Engineer: The target is a DNA-binding PadR family transcriptional regulator from Sphingopyxis sp. JAI128.
Target sequence: MTGELRRGSLVIAVLCGLQEERSGGALKVRLADSGVSITEGALYPMLRRLEVQGLLQSQWRMHDSRKKRFYLLTPDGQRARDFLLSNWRTFDTAFEGLRS
Starting binder: DDERRRRRSSPFRDMRRAAKRLMRIVRRRARDGGDSPDEVARAAALAVFYAAFYLLDPDEAERLLRRLQ

Structure prediction before any mutation:
Amino acid sequence: MTGELRRGSLVIAVLCGLQEERSGGALKVRLADSGVSITEGALYPMLRRLEVQGLLQSQWRMHDSRKKRFYLLTPDGQRARDFLLSNWRTFDTAFEGLRS
Amino acid sequence: DDERRRRRSSPFRDMRRAAKRLMRIVRRRARDGGDSPDEVARAAALAVFYAAFYLLDPDEAERLLRRLQ
Repeated sequence: MTGELRRGSLVIAVLCGLQEERSGGALKVRLADSGVSITEGALYPMLRRLEVQGLLQSQWRMHDSRKKRFYLLTPDGQRARDFLLSNWRTFDTAFEGLRS
Repeated sequence: DDERRRRRSSPFRDMRRAAKRLMRIVRRRARDGGDSPDEVARAAALAVFYAAFYLLDPDEAERLLRRLQ
């Protein structure tokens, strides 16, 4: 269960990092700026799986004269993000209580 | 009839249903039946992270629930 929970936390971070459309590289930078380190080898398979599940969609776009793949949340992805965030406070309170 | 219920559910609905099942299992196995505020909070936290994992890998998430039942 522990490894699955850790991957769940990364999913939450990814959904939050796509409040707006981003390329995969820009998303990785955004996550790192917030203190969430994830390798490309972990990030891109996660993005693919979330897209297969219908939570993300992607499009090729021209950016600086190059084609890049950009990701954004679908309506289902937005609902999932909002559900997870609305329940996050309960976890944080419980964890801090155990540390005191 | 059942054909409409067999249409693919949204990933969000499936995830929520599985997370509720996990909460029930965790609370049922707590010494006090999971009714104390601390046990409710612990079960909810586990459910949040489990729900997020479900979005990544629903087949493995379902296998985990079956092992716990």
No binding was measured for anything discussed here; every structure and every effect is a computed prediction.
The starting binder is our first template. The first step combines R42V, F49W and L56V, all in the binder's helix 3. What happens?

Analyst: The triple mutant is a much poorer predicted binder, so the template stays. In the template, F49 packs against the target's L5, S9, I12 and W88, and L56 against R7, V11, M46 and R49, while R42 has no steady contact. The variant gets no trustworthy placement on the target. Tryptophan may be too bulky for F49's place, but the three mutations can't be separated.

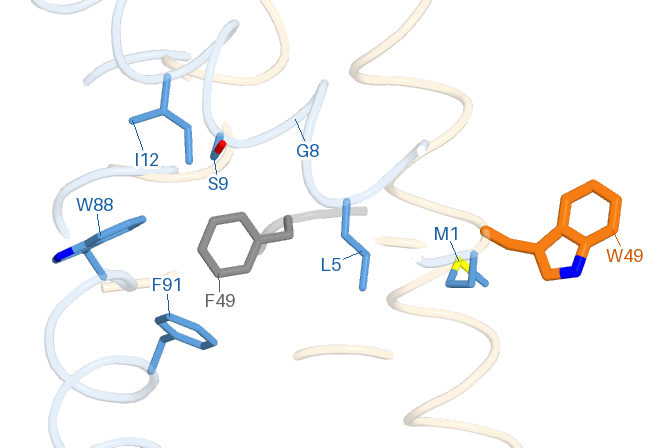
F49W laid onto the earlier design's pose, with the old side chain gray, the new one orange, and target residues including L5, S9, I12 and W88 blue. Each close-up shows one of several predicted models, with close polar atoms joined by dashes; the description keeps to bonds found in a majority of the models.

Engineer: Next come F49H and A52L in helix 3, with E60A in helix 4. How does that step fare?

Analyst: It gives a much poorer predicted binder, and the template is unchanged. F49 sits among L5, S9, I12 and W88, and A52 against G8, V11, I12 and L84. E60 lies near the target's E4, a like-charge pairing that E60A would remove. Even so, the model finds no reliable docking. Histidine's polarity probably suits that largely greasy patch less well than phenylalanine.

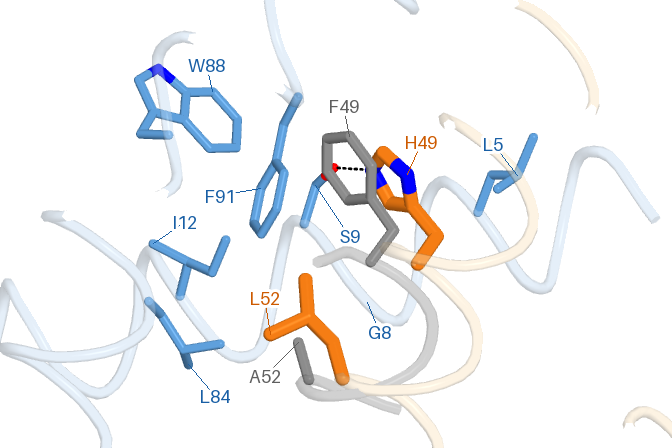
F49H and A52L beside target residues including L5, I12, L84 and W88.

Engineer: What do Y50T and L55E in helix 3 do, together with D57L in the loop after it?

Analyst: Together they make a much poorer predicted binder; we keep the template. Y50 only grazes L5, but the binder's L55 packs on the target's own L55, and D57 forms a salt bridge with R49. The variant has no dependable pose. A likely factor is charge: L55E puts one beside a greasy residue, and D57L removes the one that pairs with R49.

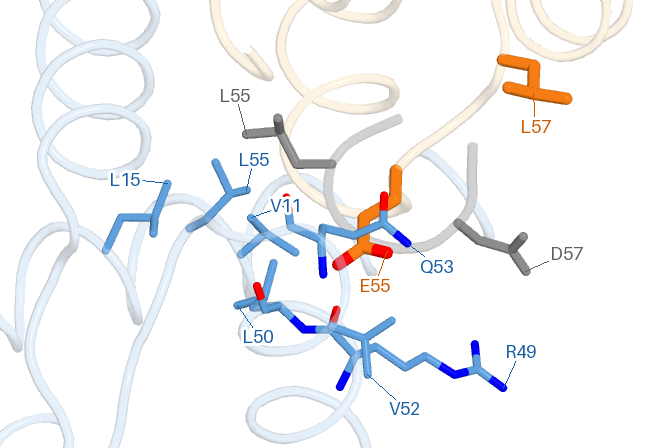
L55E and D57L laid onto the earlier design's pose, near target residues including R49, Q53 and L55.

Engineer: And F49W with F53R, both in helix 3, plus D57Y in the loop?

Analyst: Much poorer as a predicted binder, so the template holds. Before the change, F49 covers L5, S9, I12 and W88, F53 packs on E4 and R7, and D57 pairs with R49. Afterwards no placement is convincing. Tyrosine can't replace aspartate's charge opposite R49, which may contribute; F53R could in principle attract E4, yet it doesn't rescue the design.

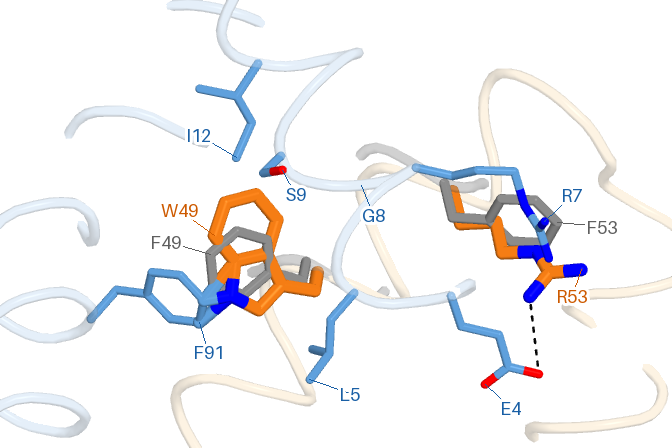
F49W and F53R near target residues including E4, L5, R7 and I12.

Engineer: The next step stays in helix 3: A45M, F49A and A52G. What is the result?

Analyst: This trio is a better predicted binder and becomes the template. M45 now packs on F95 instead of F91, and V48 gains F91. A49 keeps only L5 of F49's contacts, and G52 just grazes G8, V11, I12 and L84. Contact counts alone wouldn't predict the gain; smaller side chains at 49 and 52 may relieve crowding, though M45 could be responsible.

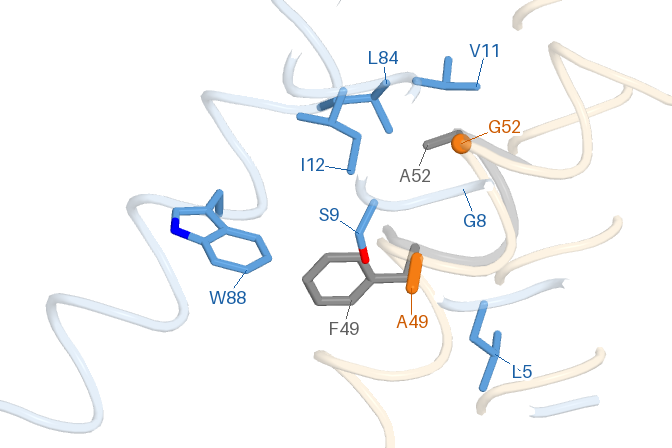
F49A and A52G beside target residues including L5, G8, I12 and W88.

Engineer: On that template, try R8H in the N-terminal loop, F12M in helix 2 and L64M in helix 4.

Analyst: The result is a poorer predicted binder, so it isn't carried forward. R8 touches nothing steadily, before or after. M12 keeps F12's contacts with R79 and A80 and adds F83, but M64 keeps E4 and loses M1. Elsewhere, M45 loses F95 and P58 loses Q53. Those losses fit the drop, though no single mutation can be blamed.

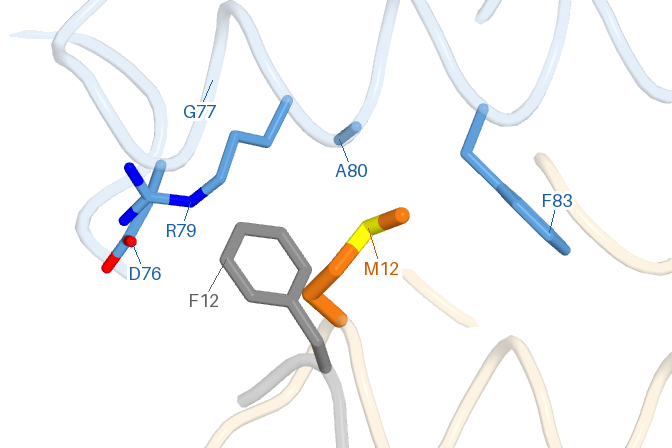
F12M beside target residues including D76, R79, A80 and F83.

Engineer: What about V48A, F53K and L55G, all in helix 3?

Analyst: That combination is a much poorer predicted binder, and the template remains. V48 packs on N87 and F91, F53 on E4 and R7, and L55 on the target's L55. With all three altered, no pose can be trusted. Trimming V48 and L55 removes greasy surface, a plausible cause; lysine also gives up the aromatic ring at 53.

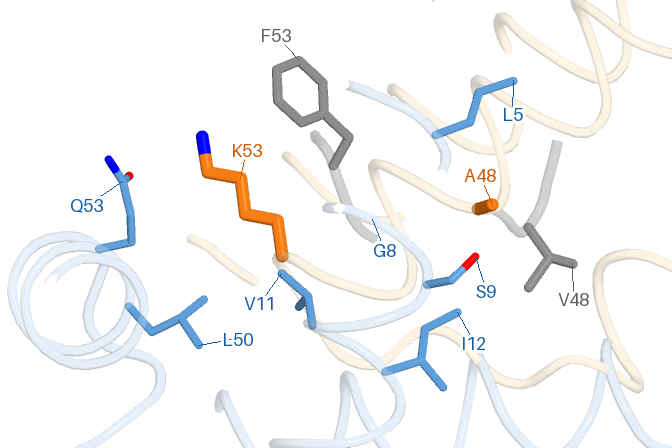
V48A and F53K laid onto the earlier design's pose, near target residues including L5, I12, L50 and Q53.

Engineer: Now M45E, G52P and F53V, again in helix 3?

Analyst: Here too the predicted binder is much poorer, and the template stands. M45 packs on F95, G52 lies lightly against G8, V11, I12 and L84, and F53 meets E4 and R7. The modelled complex loses any clear arrangement. Proline tends to disrupt a helix, so G52P is a reasonable suspect, but M45E also sets a charge near an aromatic ring.

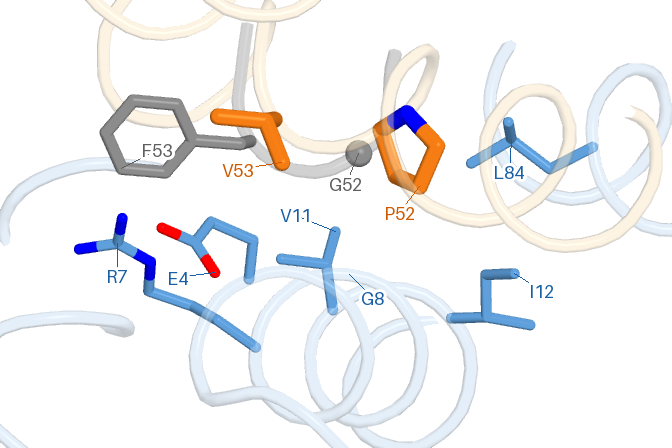
G52P and F53V near target residues including E4, R7, V11 and L84.

Engineer: The following step takes L55Y from helix 3, and P58Q and L68F from helix 4. Outcome?

Analyst: A much poorer predicted binder; the template is retained. L55 packs on the target's L55, P58 on Q53, and L68 lightly meets M1. The variant yields no firm pose. Tyrosine is larger and more polar than leucine, so it may fit badly at 55, but the other two mutations may matter as well.

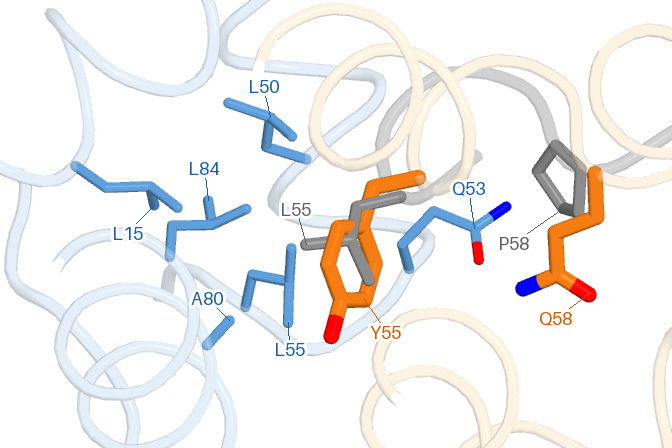
L55Y and P58Q beside target residues including Q53, L55, A80 and L84.

Engineer: Helix 3 again: L46A, Y50F and F53Y?

Analyst: This is a much better predicted binder, and the new template. Y53 keeps F53's packing on E4 and R7, F50 still grazes L5, and A46 touches L5 less than L46 did. Other binder residues gain contacts: M15 with A80, A19 with F83, and M45 with W88. Perhaps the smaller A46 lets the helices settle closer, but the three mutations aren't separated.

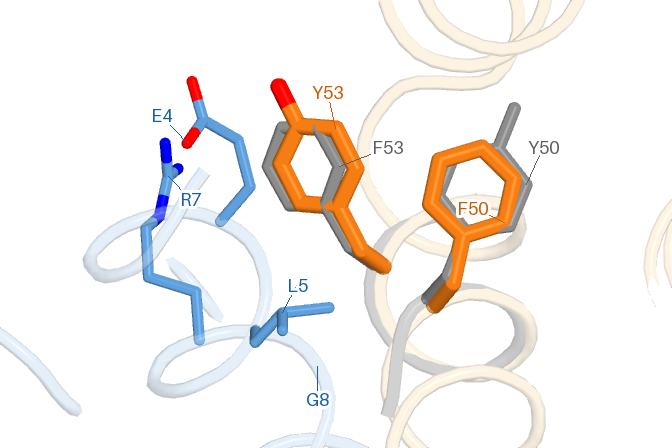
Y50F and F53Y beside target residues E4, L5, R7 and G8.

Engineer: From there, R42Y and A46G in helix 3, with P58E in helix 4?

Analyst: Those mutations make a much poorer predicted binder, leaving the template in place. Neither R42 nor Y42 has a steady contact, and position 46 only brushes L5 in both forms. The visible loss is P58's packing on Q53, which E58 doesn't replace. That seems a small change for so large a drop, so the contacts don't fully explain it.

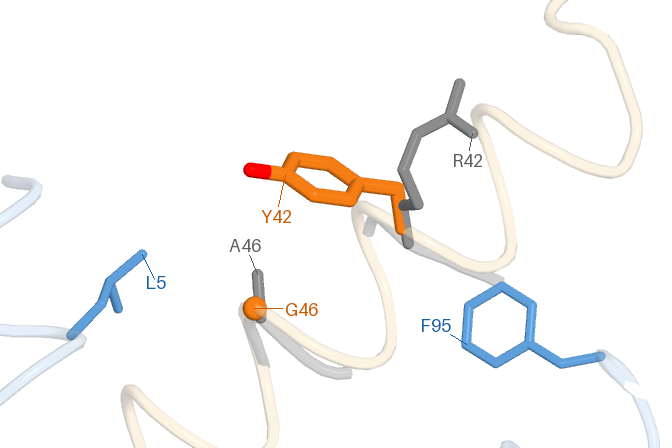
R42Y and A46G beside target residues L5 and F95.

Engineer: How about M15L in helix 2, L56V in helix 3 and L64M in helix 4?

Analyst: Much poorer again as a predicted binder, and the template is kept. M15 packs on A80, F83 and L84; L56 on R7, V11, M46, R49 and L50; L64 on E4. All three replacements are greasy, yet the pose becomes unreliable. Valine is shorter than leucine and may not fill L56's place, though the step doesn't isolate it.

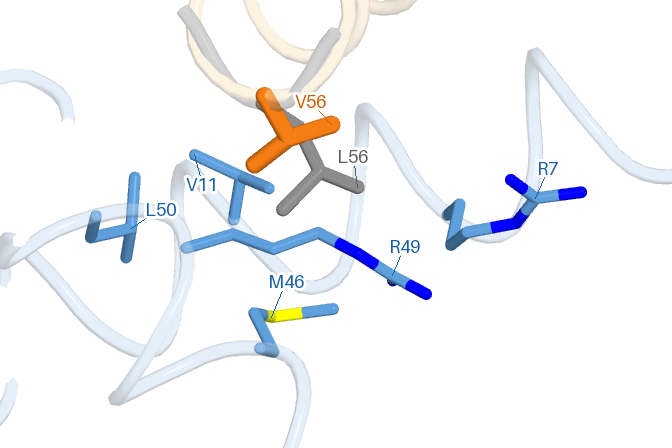
L56V beside target residues R7, V11, M46, R49 and L50.

Engineer: Next are D38E, A41L and A44L, toward the start of helix 3.

Analyst: They give a better predicted binder, which becomes the template. L41 goes from a light touch on F95 to packing on F91, A94, F95 and L98. E38 gains F95, L44 keeps F91, and P37 gains L98. Larger greasy side chains probably cover this aromatic-rich patch better, with L41 showing the widest new contact.

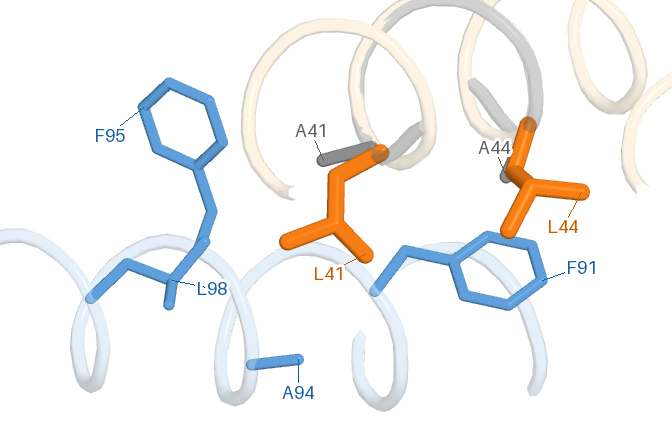
A41L and A44L beside target residues F91, A94, F95 and L98.

Engineer: Against that, D1S at the N-terminus, and L44R and A49L in helix 3?

Analyst: The change produces a much poorer predicted binder, so the template stays put. On paper there are gains: R44 hydrogen-bonds T90 and still packs on F91, L49 adds S9 and W88 to L5, and L68 gains M1. But P11 loses L55, and M15 loses A80 and L84. Bulk at 49 may push helix 2 away; that is only an inference.

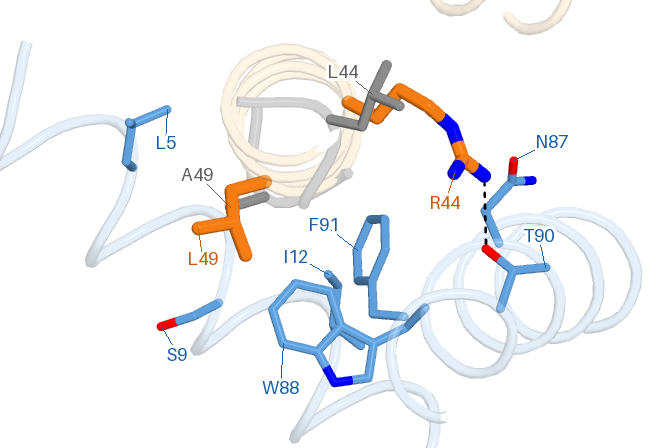
L44R and A49L near target residues including L5, W88, T90 and F91.

Engineer: What follows from E38Q, A51S and G52D in helix 3?

Analyst: A much poorer predicted binder follows, and the template doesn't change. E38 packs on F95, A51 slightly touches L84, and G52 lies close to G8, V11, I12 and L84. No pose holds up for the variant. Aspartate brings both size and charge to a tight, mostly greasy spot, which may be the main problem.

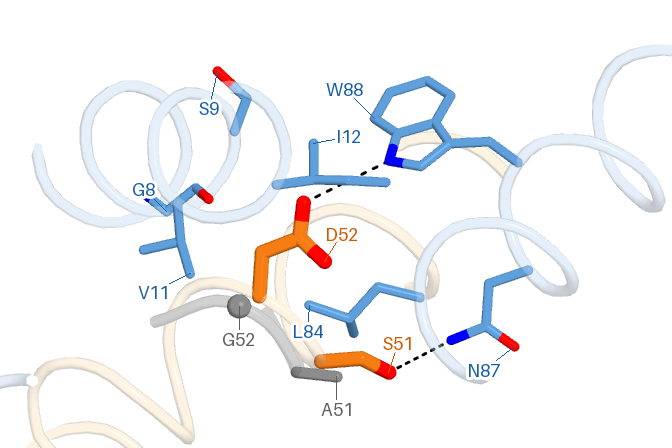
A51S and G52D near target residues including G8, V11, I12 and L84.

Engineer: And L41W, G52Y and Y53Q, also in helix 3?

Analyst: As a predicted binder it is much poorer, so the template is unchanged. L41 packs on F91, A94, F95 and L98; G52 lies lightly against G8, V11, I12 and L84; Y53 packs on E4 and R7. The variant can't be placed with confidence. Tyrosine is probably too large where glycine sits, while Y53Q also removes an aromatic ring.

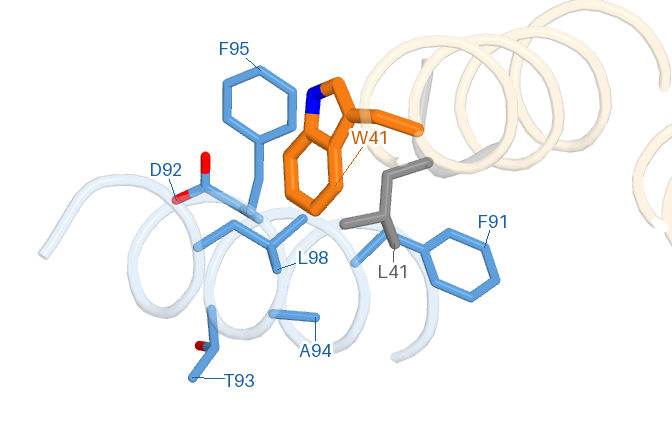
L41W laid onto the earlier design's pose, near target residues including F91, A94, F95 and L98.

Engineer: Then P11M in helix 2, with V48S and Y53N in helix 3?

Analyst: Once more the predicted binder is much poorer, and the template is kept. P11 packs on L55 and D76, V48 on L84, N87, W88 and F91, and Y53 on E4 and R7. The model no longer settles on a pose. Serine is more polar than valine and probably suits V48's greasy surroundings less, but the cause remains shared.

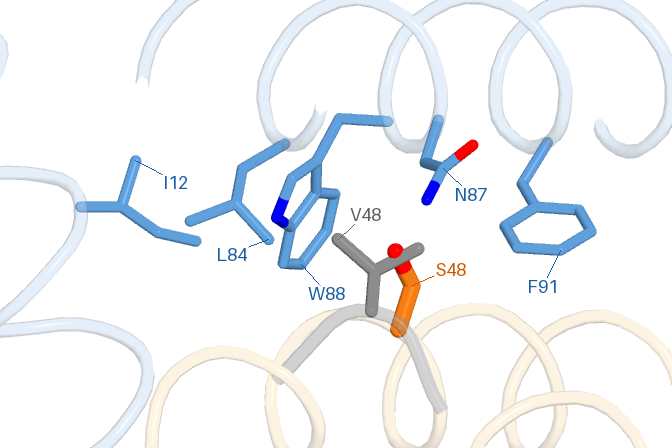
V48S beside target residues I12, L84, N87, W88 and F91.

Engineer: What do D14R and M23R in helix 2 do, with R42F in helix 3?

Analyst: They make a poorer predicted binder, and the template remains. M23's packing on F91 becomes a faint touch on N87, and F42 loses R42's contact with F95. Position 14 touches nothing either way. F12's backbone gains a hydrogen bond to D76, but P37 loses L98, and L41 loses A94 and L98. Swapping greasy M23 for a charged residue may contribute.

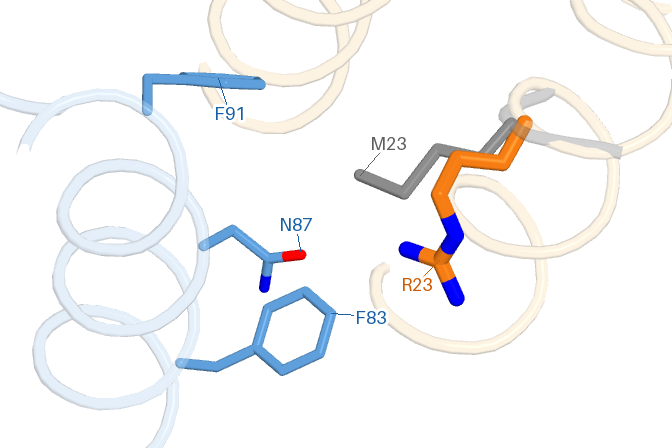
M23R beside target residues F83, N87 and F91.

Engineer: Which design is the overall best, and what does this target want from a binder?

Analyst: The best is the template set by D38E, A41L and A44L, a much better predicted binder than the start.
Final binder: DDERRRRRSSPFRDMRRAAKRLMRIVRRRARDGGDSPEEVLRALMAAVAFAGYYLLDPDEAERLLRRLQ

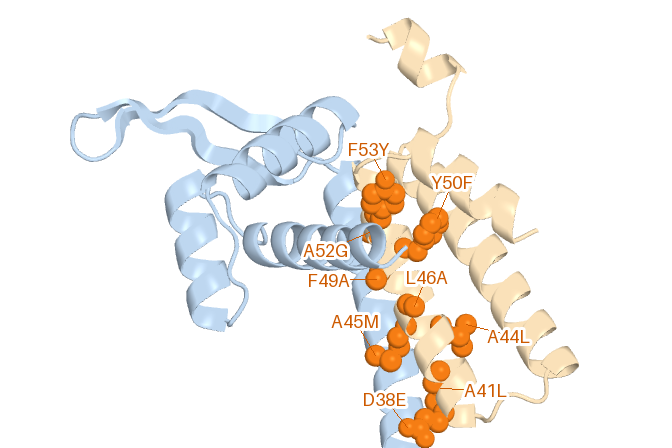
The whole final complex, with the target pale blue, the binder pale orange, and side chains that differ from the start shown as orange spheres.

Analyst: Helix 3 carries most of the interface, and the predictions favor greasy side chains along it: leucine at 41 and 44, methionine at 45 and valine at 48, facing W88, F91 and F95. They favor small residues at 49 and 52, alanine and glycine here, near L5 and G8. At 53, an aromatic ring beside E4 and R7 does best. Leucine suits 55 and 56, and aspartate at 57 pairs with R49. Helix 2 adds F12, M15 and M23 against A80, F83 and F91, and P58 packs on Q53.

What the predictions disfavor is bulk, charge or proline at 52, charge at 45 or 55, and loss of the acid at 57. Since every step joined three mutations, these are leanings for each position, not isolated effects.